Editing an antibody Fv against the putative monooxygenase YcnE

A helical glutamine of the putative monooxygenase YcnE accepts or donates hydrogen bonds at the site studied here, among helices, strands and loops that also present hydrophobic and charged side chains. The binder is an antibody Fv. All structures and binding outcomes come from computational prediction rather than measurement.

Target sequence: MIKIIAKNFVKKDKIEEVLKLSKELVEATVKEEGCISYEMYQDVKDNTILTMIETWENKETLTLHSQSEHFQRIVPTMSVFMEKPTEMNVYNKVL

Starting design: VH: EVQLQQSGVELVRAGSSVKMSCKASGYTFTKYFMNWVKQRPGQGLEWIGYNDPLIDTITYNEKFKGKTTLTVDKSSNTAYMQLRSLTSEDSAVYFCARANIFPGPGYLEYWGQGTTLTVSS VL: DIQMTQIPSSLSASLGDRVSISCRASQDIYKNVNWYQQKPDGTIKLLIYFASSLQSGVPSRFSGSGSGTDYSLTISNLEQEDIATYFCQQLFKVPLTFGGGTKLEIK

In silico complex, binder last:
């Protein structure tokens, strides 16, 4: 079981556009085999920081997610609205 | 100052194997994908596959899956490509290219200088 | 597999000209197109990502456009240093695929 924390730094004037695209991404991603959870959170102190918190069964299902039609259609569009590259951390579940 | 330094020219016999390297510097090696691309003389570019050193996975172009082995050594920030059962069709320049995690593994932002492989009969 | 048809295969133009290179995908790729420049010494660099976004450090005389299946790279005010081979690439679906390339020469 793998946990992903992907912190996105959104351009100030693009927050609503990223939320709209992220909603579509979440709705498609939760239907994927091996997706345990896929939820976006907004930082309480800085509303331009939108963090995707994900749980995947294994490395193989995470890899297939990154290659999926909805990922490749939506994520590059959102990337144009970012101030800087996404910070991503990957965790194994240990408890 | 991202740099991808590839190993030198290879002249090898048909039927043998070769292992070439791509040493990365100027960034955190495990945060990016490492792709490999083939270019035959006078021909276009063919994608071979990539390593994801963060989660230790490999994605191959099916065309190259039996021909190539892609590995990484995280302690030396080096990616390797081994080619086996070499034929004249394997004579090419081989590039490594770093992809950003976003927008995805095909965003080939930085390229190595290429390694020329010549396969003799 | 997604085929990328790149036209023309070669191009000759004068300094200061405006040239365009086209790339057609065999299916909709939702702007998942990059453009690369390969200099005569063999070095490759990214010019344009996501169909129209300019890579950092690339001169603004380079621009990209398109949607759906049809994409183009435009070079305005052509300079001597623009002598190169240009490749489009789709990154929508594995396997990643490239156009056949366009060799640009300046007469």
């Amino acid at each position: 079981m793998i946990k992903i924390i992907a912190k996105n730094f959104v351009k100030k004037d693009k927050i609503e556009e990223v939320l709209k695209l992220s909603k579509e991404l979440v709705e498609a991603t939760v239907k994927e085999e091996g997706c345990i959870s896929y939820e976006m959170y907004q930082d309480v102190k800085d509303n331009t920081i939108l963090t995707m918190i994900e749980t995947w069964e294994n490395k193989e299902t995470l890899t297939l997610h990154s290659q999926s039609e909805h990922f490749q259609r939506i994520v590059p569009t959102m990337s144009v609205f970012m101030e800087k590259p996404t910070e991503m951390n990957v965790y194994n579940k240990v408890l | 100052e991202v740099q991808l330094q590839q190993s030198g020219v290879e002249l090898v016999r048909a039927g043998s194997s070769v292992k070439m390297s791509c040493k990365a510097s100027g960034y955190t090696f495990t945060k990016y994908f490492m792709n490999w691309v083939k270019q035959r003389p006078g021909q276009g570019l063919e994608w071979i596959g990539y390593n994801d050193p963060l989660i230790d996975t490999i994605t191959y172009n099916e065309k190259f899956k039996g021909k190539t082995t892609l590995t990484v050594d995280k302690s030396s920030n080096t990616a390797y490509m081994q080619l086996r059962s070499l034929t004249s069709e394997d004579s090419a320049v081989y590039f490594c290219a770093r992809a950003n995690i976003f927008p995805g593994p095909g965003y080939l932002e930085y390229w190595g200088q290429g390694t020329t492989l010549t396969v003799s009969s | 597999d997604i085929q990328m048809t790149q036209i023309p295969s070669s191009l000759s133009a004068s300094l200061g000209d405006r040239v365009s290179i086209s790339c057609r995908a065999s299916q909709d790729i939702y702007k998942n197109v990059n453009w690369y420049q390969q200099k005569p010494d063999g070095t490759i660099k990214l010019l344009i990502y996501f169909a129209s976004s300019l890579q950092s450090g690339v001169p603004s005389r380079f621009s990209g456009s398109g949607s759906g299946t049809d994409y183009s790279l435009t070079i305005s005010n052509l300079e001597q240093e623009d002598i190169a081979t240009y490749f489009c690439q789709q990154l929508f679906k594995v396997p990643l695929t490239f156009g056949g390339g366009t060799k640009l020469e300046i007469k």

Numbering is sequential along each chain. Binder residues are marked VH or VL, and unmarked residues belong to the target. Each trial modifies the current lead, initially the starting design, and is compared with it.

The first trial combines VH Tyr50Phe in CDR-H2 with VL Tyr30Phe in CDR-L1. The former tyrosine hydrogen-bonds to Gln67, and the latter rests against Arg73. Computed binding goes down sharply, and the model cannot place the Fv reliably. Phenylalanine lacks the hydroxyl needed to bond with Gln67, a plausible cause, although the edits are not separated.

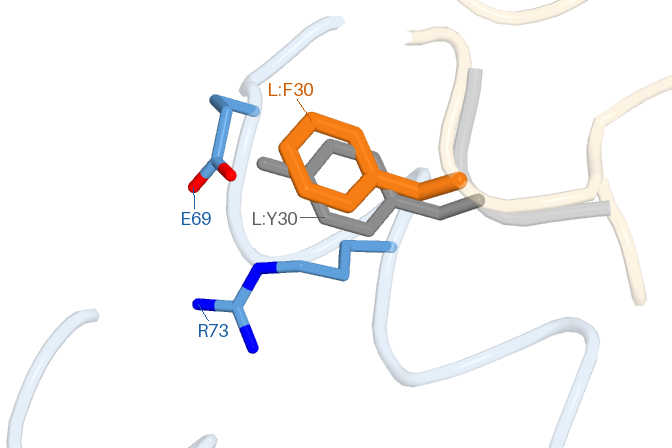
VL Tyr30Phe beside Glu69 and Arg73, with the old side chain gray, the new one orange and target residues blue. Throughout, dashed lines are the polar contacts of just the one model drawn; the description keeps to bonds found in a majority of the models.

Next, VH Phe102Pro replaces a CDR-H3 ring lying against Val75 and Thr86, while VL Asn32Gly removes a CDR-L1 side chain that hydrogen-bonds to the Gln72 backbone. The variant is predicted to bind far more weakly, with no dependable pose. Lost hydrophobic bulk, a lost polar anchor or altered loop shapes could each contribute.

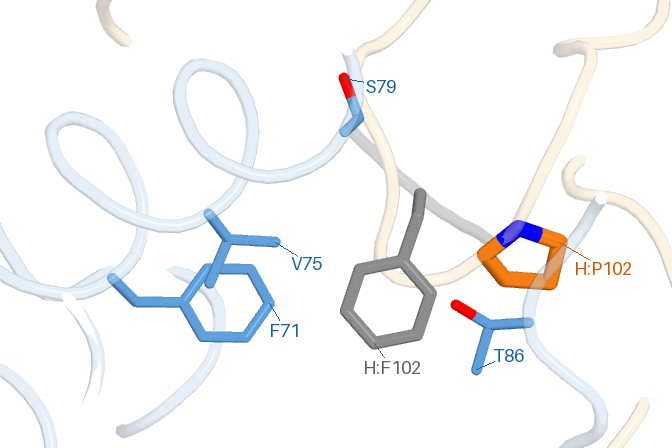
VH Phe102Pro near Phe71, Val75, Ser79 and Thr86.

VH Asn100Asp changes a CDR-H3 residue that has no persistent target contact. It underperforms badly in silico, and its placement is uncertain. The contacts do not explain why the added charge is unfavorable in this background.

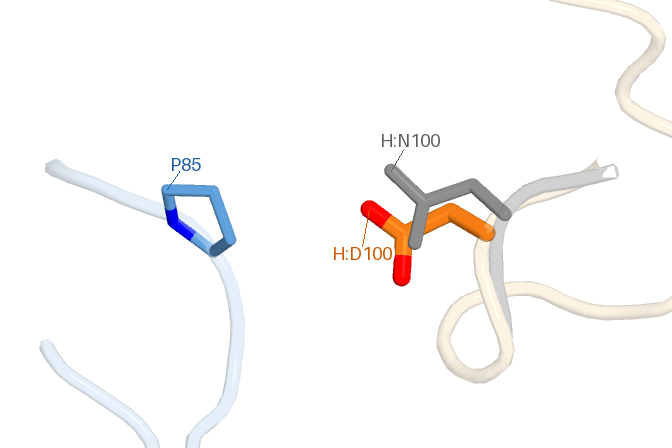
VH Asn100Asp near Pro85.

The fourth trial pairs VH Asn100Met, at that same noncontacting position, with VL Tyr30Phe, at the ring against Arg73. Computed binding is essentially unchanged, so neither edit is kept. The methionine makes no lasting contact, and the phenylalanine still meets Arg73. This hydroxyl appears dispensable, which points toward VH Tyr50Phe as the liability in the first trial.

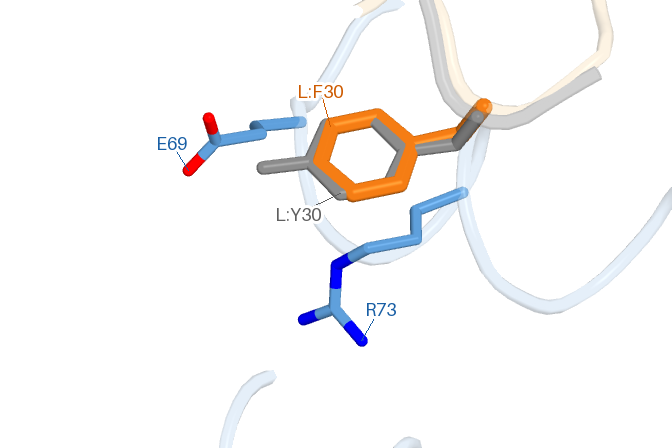
VL Tyr30Phe beside Glu69 and Arg73.

VL Asn32Ser shortens the partner of the Gln72 backbone, and VL Leu91Met replaces a CDR-L3 residue that only grazes Gln72. Together they are expected to hurt. Serine keeps the hydrogen bond, methionine brushes Gln72 and Pro76, and VH Ile101 gains contact with Phe71. These contacts offer no clear reason for the decline.

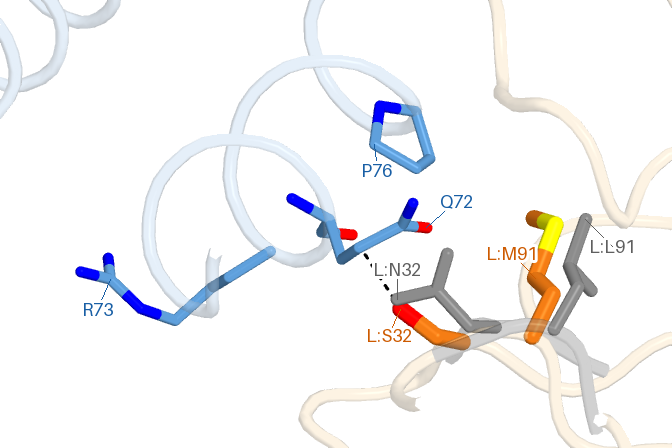
VL Asn32Ser and VL Leu91Met around Gln72, Arg73 and Pro76.

The sixth trial introduces VH Ile55Asp and VL Tyr30Asp. The CDR-H2 isoleucine lies against Lys59 and Leu62, with a backbone hydrogen bond to Lys59, while the tyrosine covers Arg73. Computed binding falls steeply, and no trustworthy complex emerges. Despite the nearby positive charges, small carboxylates probably cannot replace the packing surface of the larger side chains.

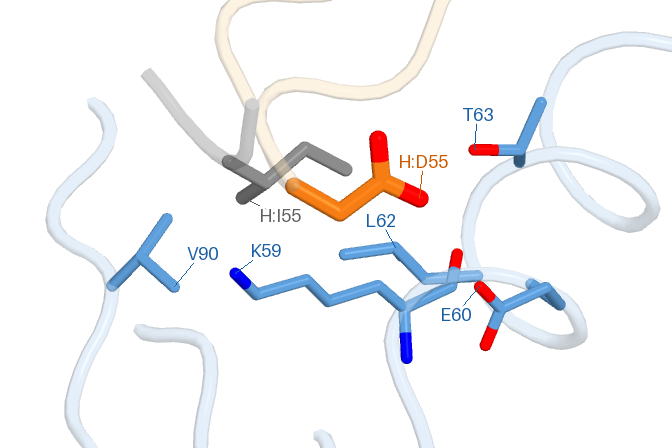
VH Ile55Asp, overlaid on the earlier design's pose, near Lys59, Leu62, Thr63 and Val90.

VH Asp56Gln alters a CDR-H2 residue in marginal contact with Lys59. The Fv is predicted to bind much more weakly and has no well-defined position. The negative charge may attract the lysine or support the loop's shape more than so light a contact suggests.

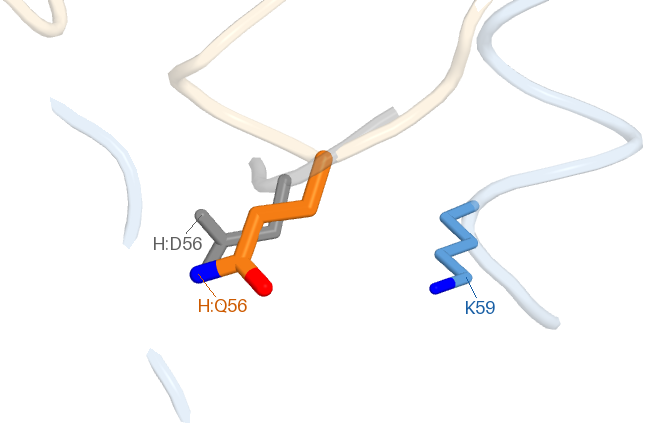
VH Asp56Gln beside Lys59.

VH Thr59Ser then trims a CDR-H2 hydrogen-bond partner of Gln67, and VH Pro103Phe replaces the CDR-H3 proline resting on Pro76. The pair underperforms by a wide margin in silico, leaving the pose unresolved. Serine may hold its hydroxyl less firmly, or the loop may need proline in this background.

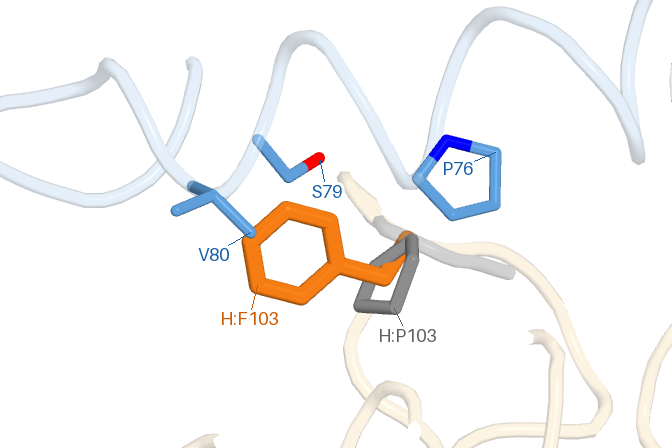
VH Pro103Phe, overlaid on the earlier design's pose, near Pro76, Ser79 and Val80.

The ninth trial combines VH Phe102Ser with VL Tyr30Asp, exchanging the ring on Val75 and Thr86 and the ring on Arg73. These edits are expected to hurt greatly, and the model finds no convincing arrangement. Small polar groups presumably leave these surfaces uncovered, though neither edit can be blamed alone.

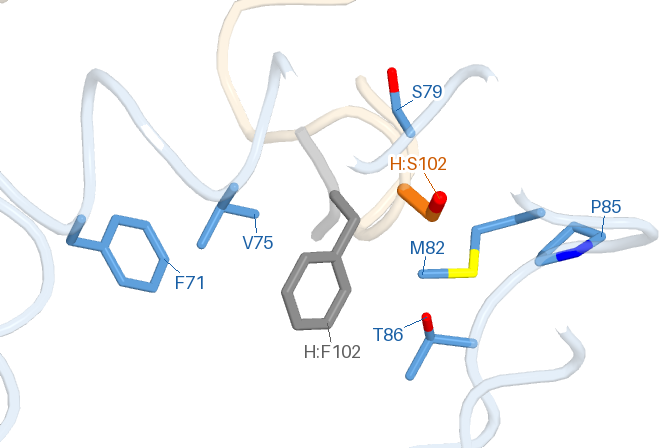
VH Phe102Ser near Phe71, Val75, Met82 and Thr86.

VH Phe33Tyr adds a hydroxyl to a CDR-H1 residue without stable target contact, and VH Gly104Thr adds a side chain where CDR-H3 skims Gln72. Computed binding goes up, and this variant becomes the current lead. The tyrosine remains uninvolved, while the threonine settles against Gln72. Contacts lapse between VH Ile55 and Leu62, VH Ile101 and Met88, and VL Phe50 and Val80. Threonine may fill a gap or stiffen the loop, but its share of the gain is not isolated.

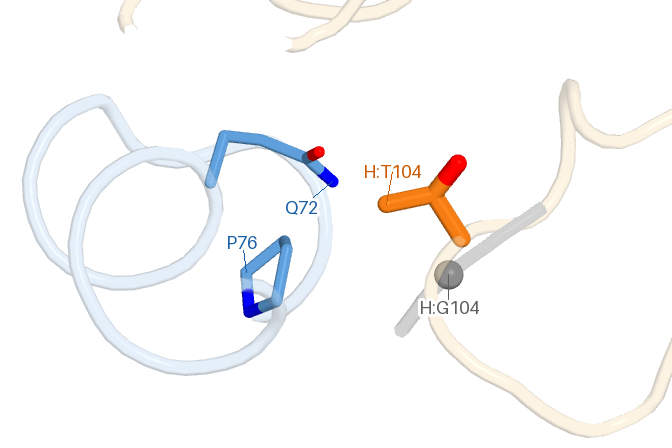
VH Gly104Thr near Gln72 and Pro76.

VH Ile101Arg follows, at a CDR-H3 position that now has no regular target contact. The design is predicted to bind more tightly, and the edit is carried forward. Arginine only brushes Met88, which explains little, although a charged side chain may suit an exposed position better than isoleucine.

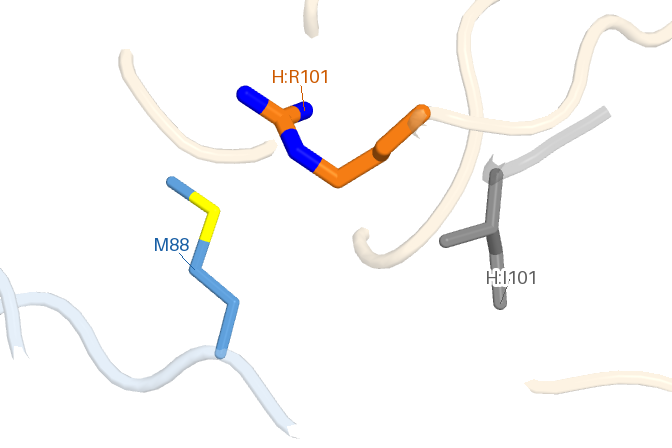
VH Ile101Arg near Met88.

The twelfth trial joins VH Pro103Phe, at the contact with Pro76, to VL Val33Leu, a CDR-L1 position away from the target. Computed binding drops markedly. Phenylalanine reaches both Pro76 and Ser79, and leucine makes no consistent contact. The broader contact does not account for the loss, which might reflect strain within the loops.

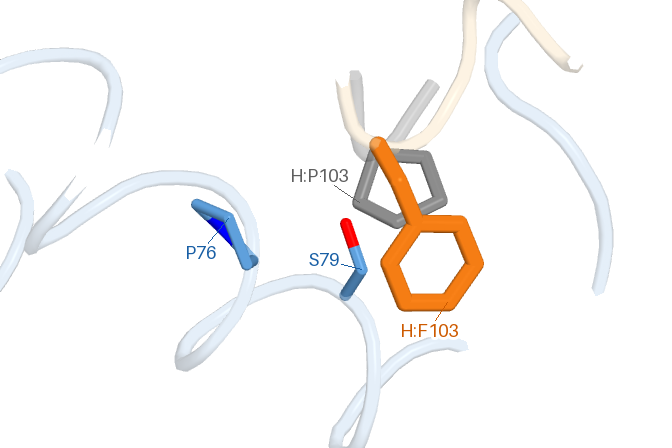
VH Pro103Phe beside Pro76 and Ser79.

VH Asn100Asp is next tried with VH Leu108Glu, both at CDR-H3 positions lacking sustained target contact. The combination outperforms the current lead in silico and replaces it. Neither acid engages the target, but VH Asp56 gains a backbone hydrogen bond to Lys59, VH Phe102 meets Phe71, and VH Thr104 meets Pro85. The effect seems indirect. Because VH Asn100Asp alone fared poorly earlier, its value probably depends on neighbors such as VH Arg101 or VH Glu108.

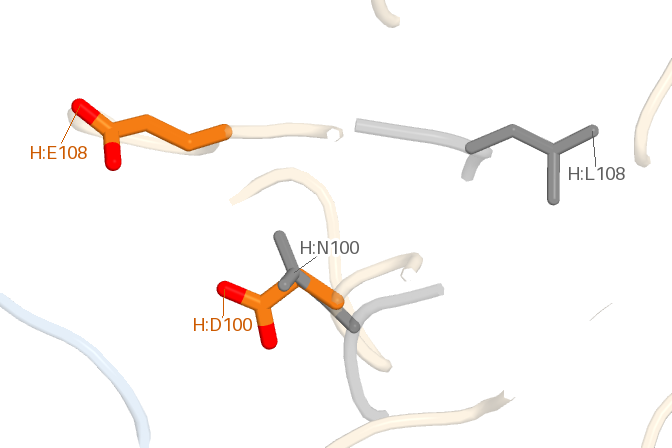
VH Asn100Asp and VH Leu108Glu, with no target residue close enough to be drawn.

VL Val33Leu is then tested alone, still at a position away from the target. Computed binding holds steady, and the edit is not retained. Leucine forms no lasting contact either, so the extra carbon appears to be tolerated.

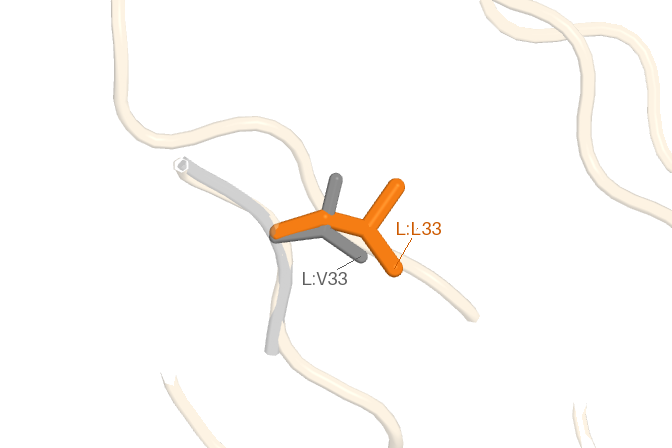
VL Val33Leu, with no target residue close enough to be drawn.

The fifteenth trial replaces two prolines. VH Pro53Leu affects a CDR-H2 residue with no steady contact, and VH Pro103Phe one now touching Pro76 and Ser79. The pair is expected to help, and both edits enter the current lead. Leucine stays off the target and phenylalanine touches only Pro76. VH Ile55 and VH Thr57 gain contact with Thr63, while VH Phe102 loses Phe71. CDR-H2 may have reseated favorably, and given its earlier results, VH Pro103Phe cannot be credited alone.

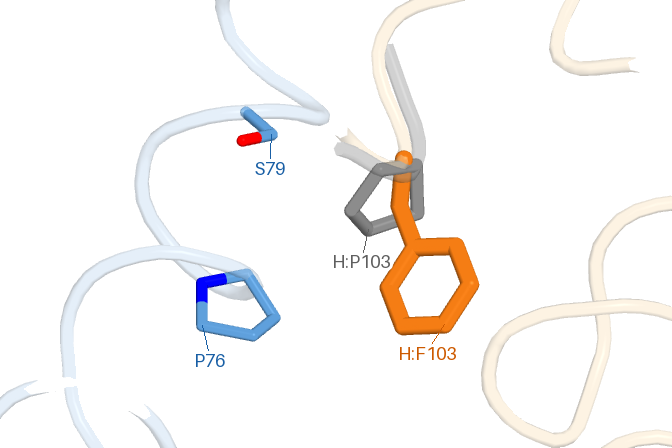
VH Pro103Phe beside Pro76 and Ser79.

VH Ile55Leu and VH Asp56Glu alter, respectively, the residue against Leu62, Thr63 and Val90 and the one with a backbone hydrogen bond to Lys59. The variant performs comparably in silico and is set aside. Leucine keeps Leu62 and Val90, glutamate keeps the hydrogen bond, and both VH Leu55 and VH Thr57 lack contact with Thr63. Preserving hydrophobicity and negative charge apparently suffices.

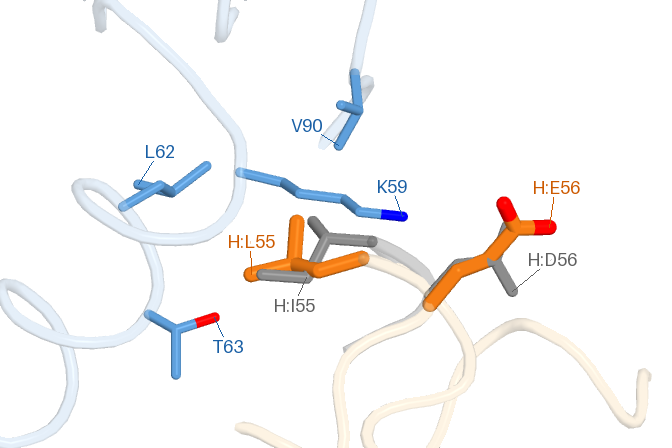
VH Ile55Leu and VH Asp56Glu near Lys59, Leu62, Thr63 and Val90.

VH Ile55Asn places an amide at the position that contacts Leu62, Thr63 and Val90. Computed binding goes down drastically, and no reliable pose remains. Together with the aspartate and leucine variants, this suggests that the patch needs a nonpolar partner.

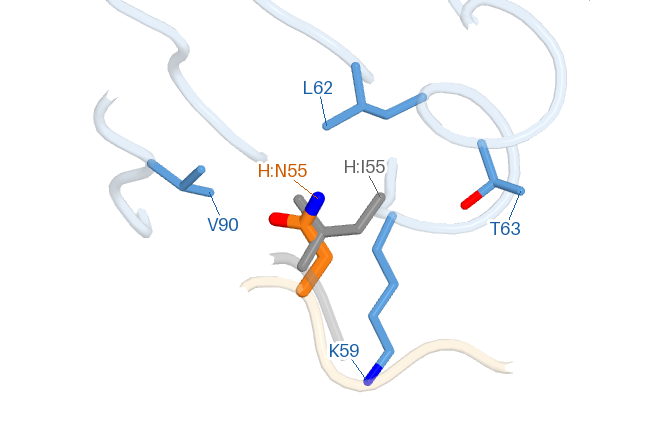
VH Ile55Asn, overlaid on the earlier design's pose, near Lys59, Leu62, Thr63 and Val90.

The best design overall comes from the fifteenth trial and carries VH Phe33Tyr, Pro53Leu, Asn100Asp, Ile101Arg, Pro103Phe, Gly104Thr and Leu108Glu, with VL unchanged. It is predicted to bind far more tightly than the starting design, through a confidently modelled interface.

Final design: VH: EVQLQQSGVELVRAGSSVKMSCKASGYTFTKYYMNWVKQRPGQGLEWIGYNDLLIDTITYNEKFKGKTTLTVDKSSNTAYMQLRSLTSEDSAVYFCARADRFFTPGYEEYWGQGTTLTVSS VL: DIQMTQIPSSLSASLGDRVSISCRASQDIYKNVNWYQQKPDGTIKLLIYFASSLQSGVPSRFSGSGSGTDYSLTISNLEQEDIATYFCQQLFKVPLTFGGGTKLEIK

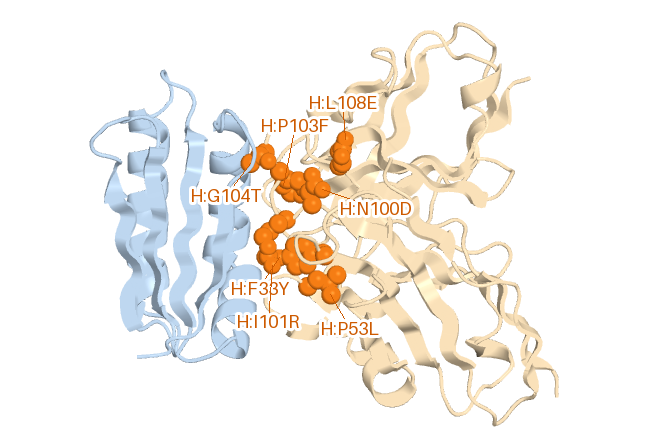
The whole final complex, with the target pale blue, the binder pale orange and side chains that differ from the start as orange spheres.

Against YcnE, the predictions favor hydroxyls at VH Tyr50 and VH Thr59 for Gln67, an aliphatic residue at VH 55 for Leu62 and Val90, and an acidic residue at VH 56 near Lys59. VH Leu54 covers Met88 and Val90, and VH Thr57 hydrogen-bonds to Thr63. In CDR-H3, the favored design sets VH Phe102 against Val75, Thr86 and Met88, VH Phe103 against Pro76, and VH Thr104 against Ser79, Met82 and Pro85. The rings of VL Tyr30, VL Phe50 and VL Phe92 cover the helical surface from Glu69 to Val80, while VL Asn32 bonds to the Gln72 backbone.

The predictions argue against polar residues at VH 55 and a neutral amide at VH 56. Less certainly, since the evidence comes from paired edits, they disfavor removing the VH Tyr50 hydroxyl or shrinking the rings at VH 102 and VL 30. Aspartate at VH 100 and phenylalanine at VH 103 are favored only in some backgrounds and should be judged together with the surrounding loops.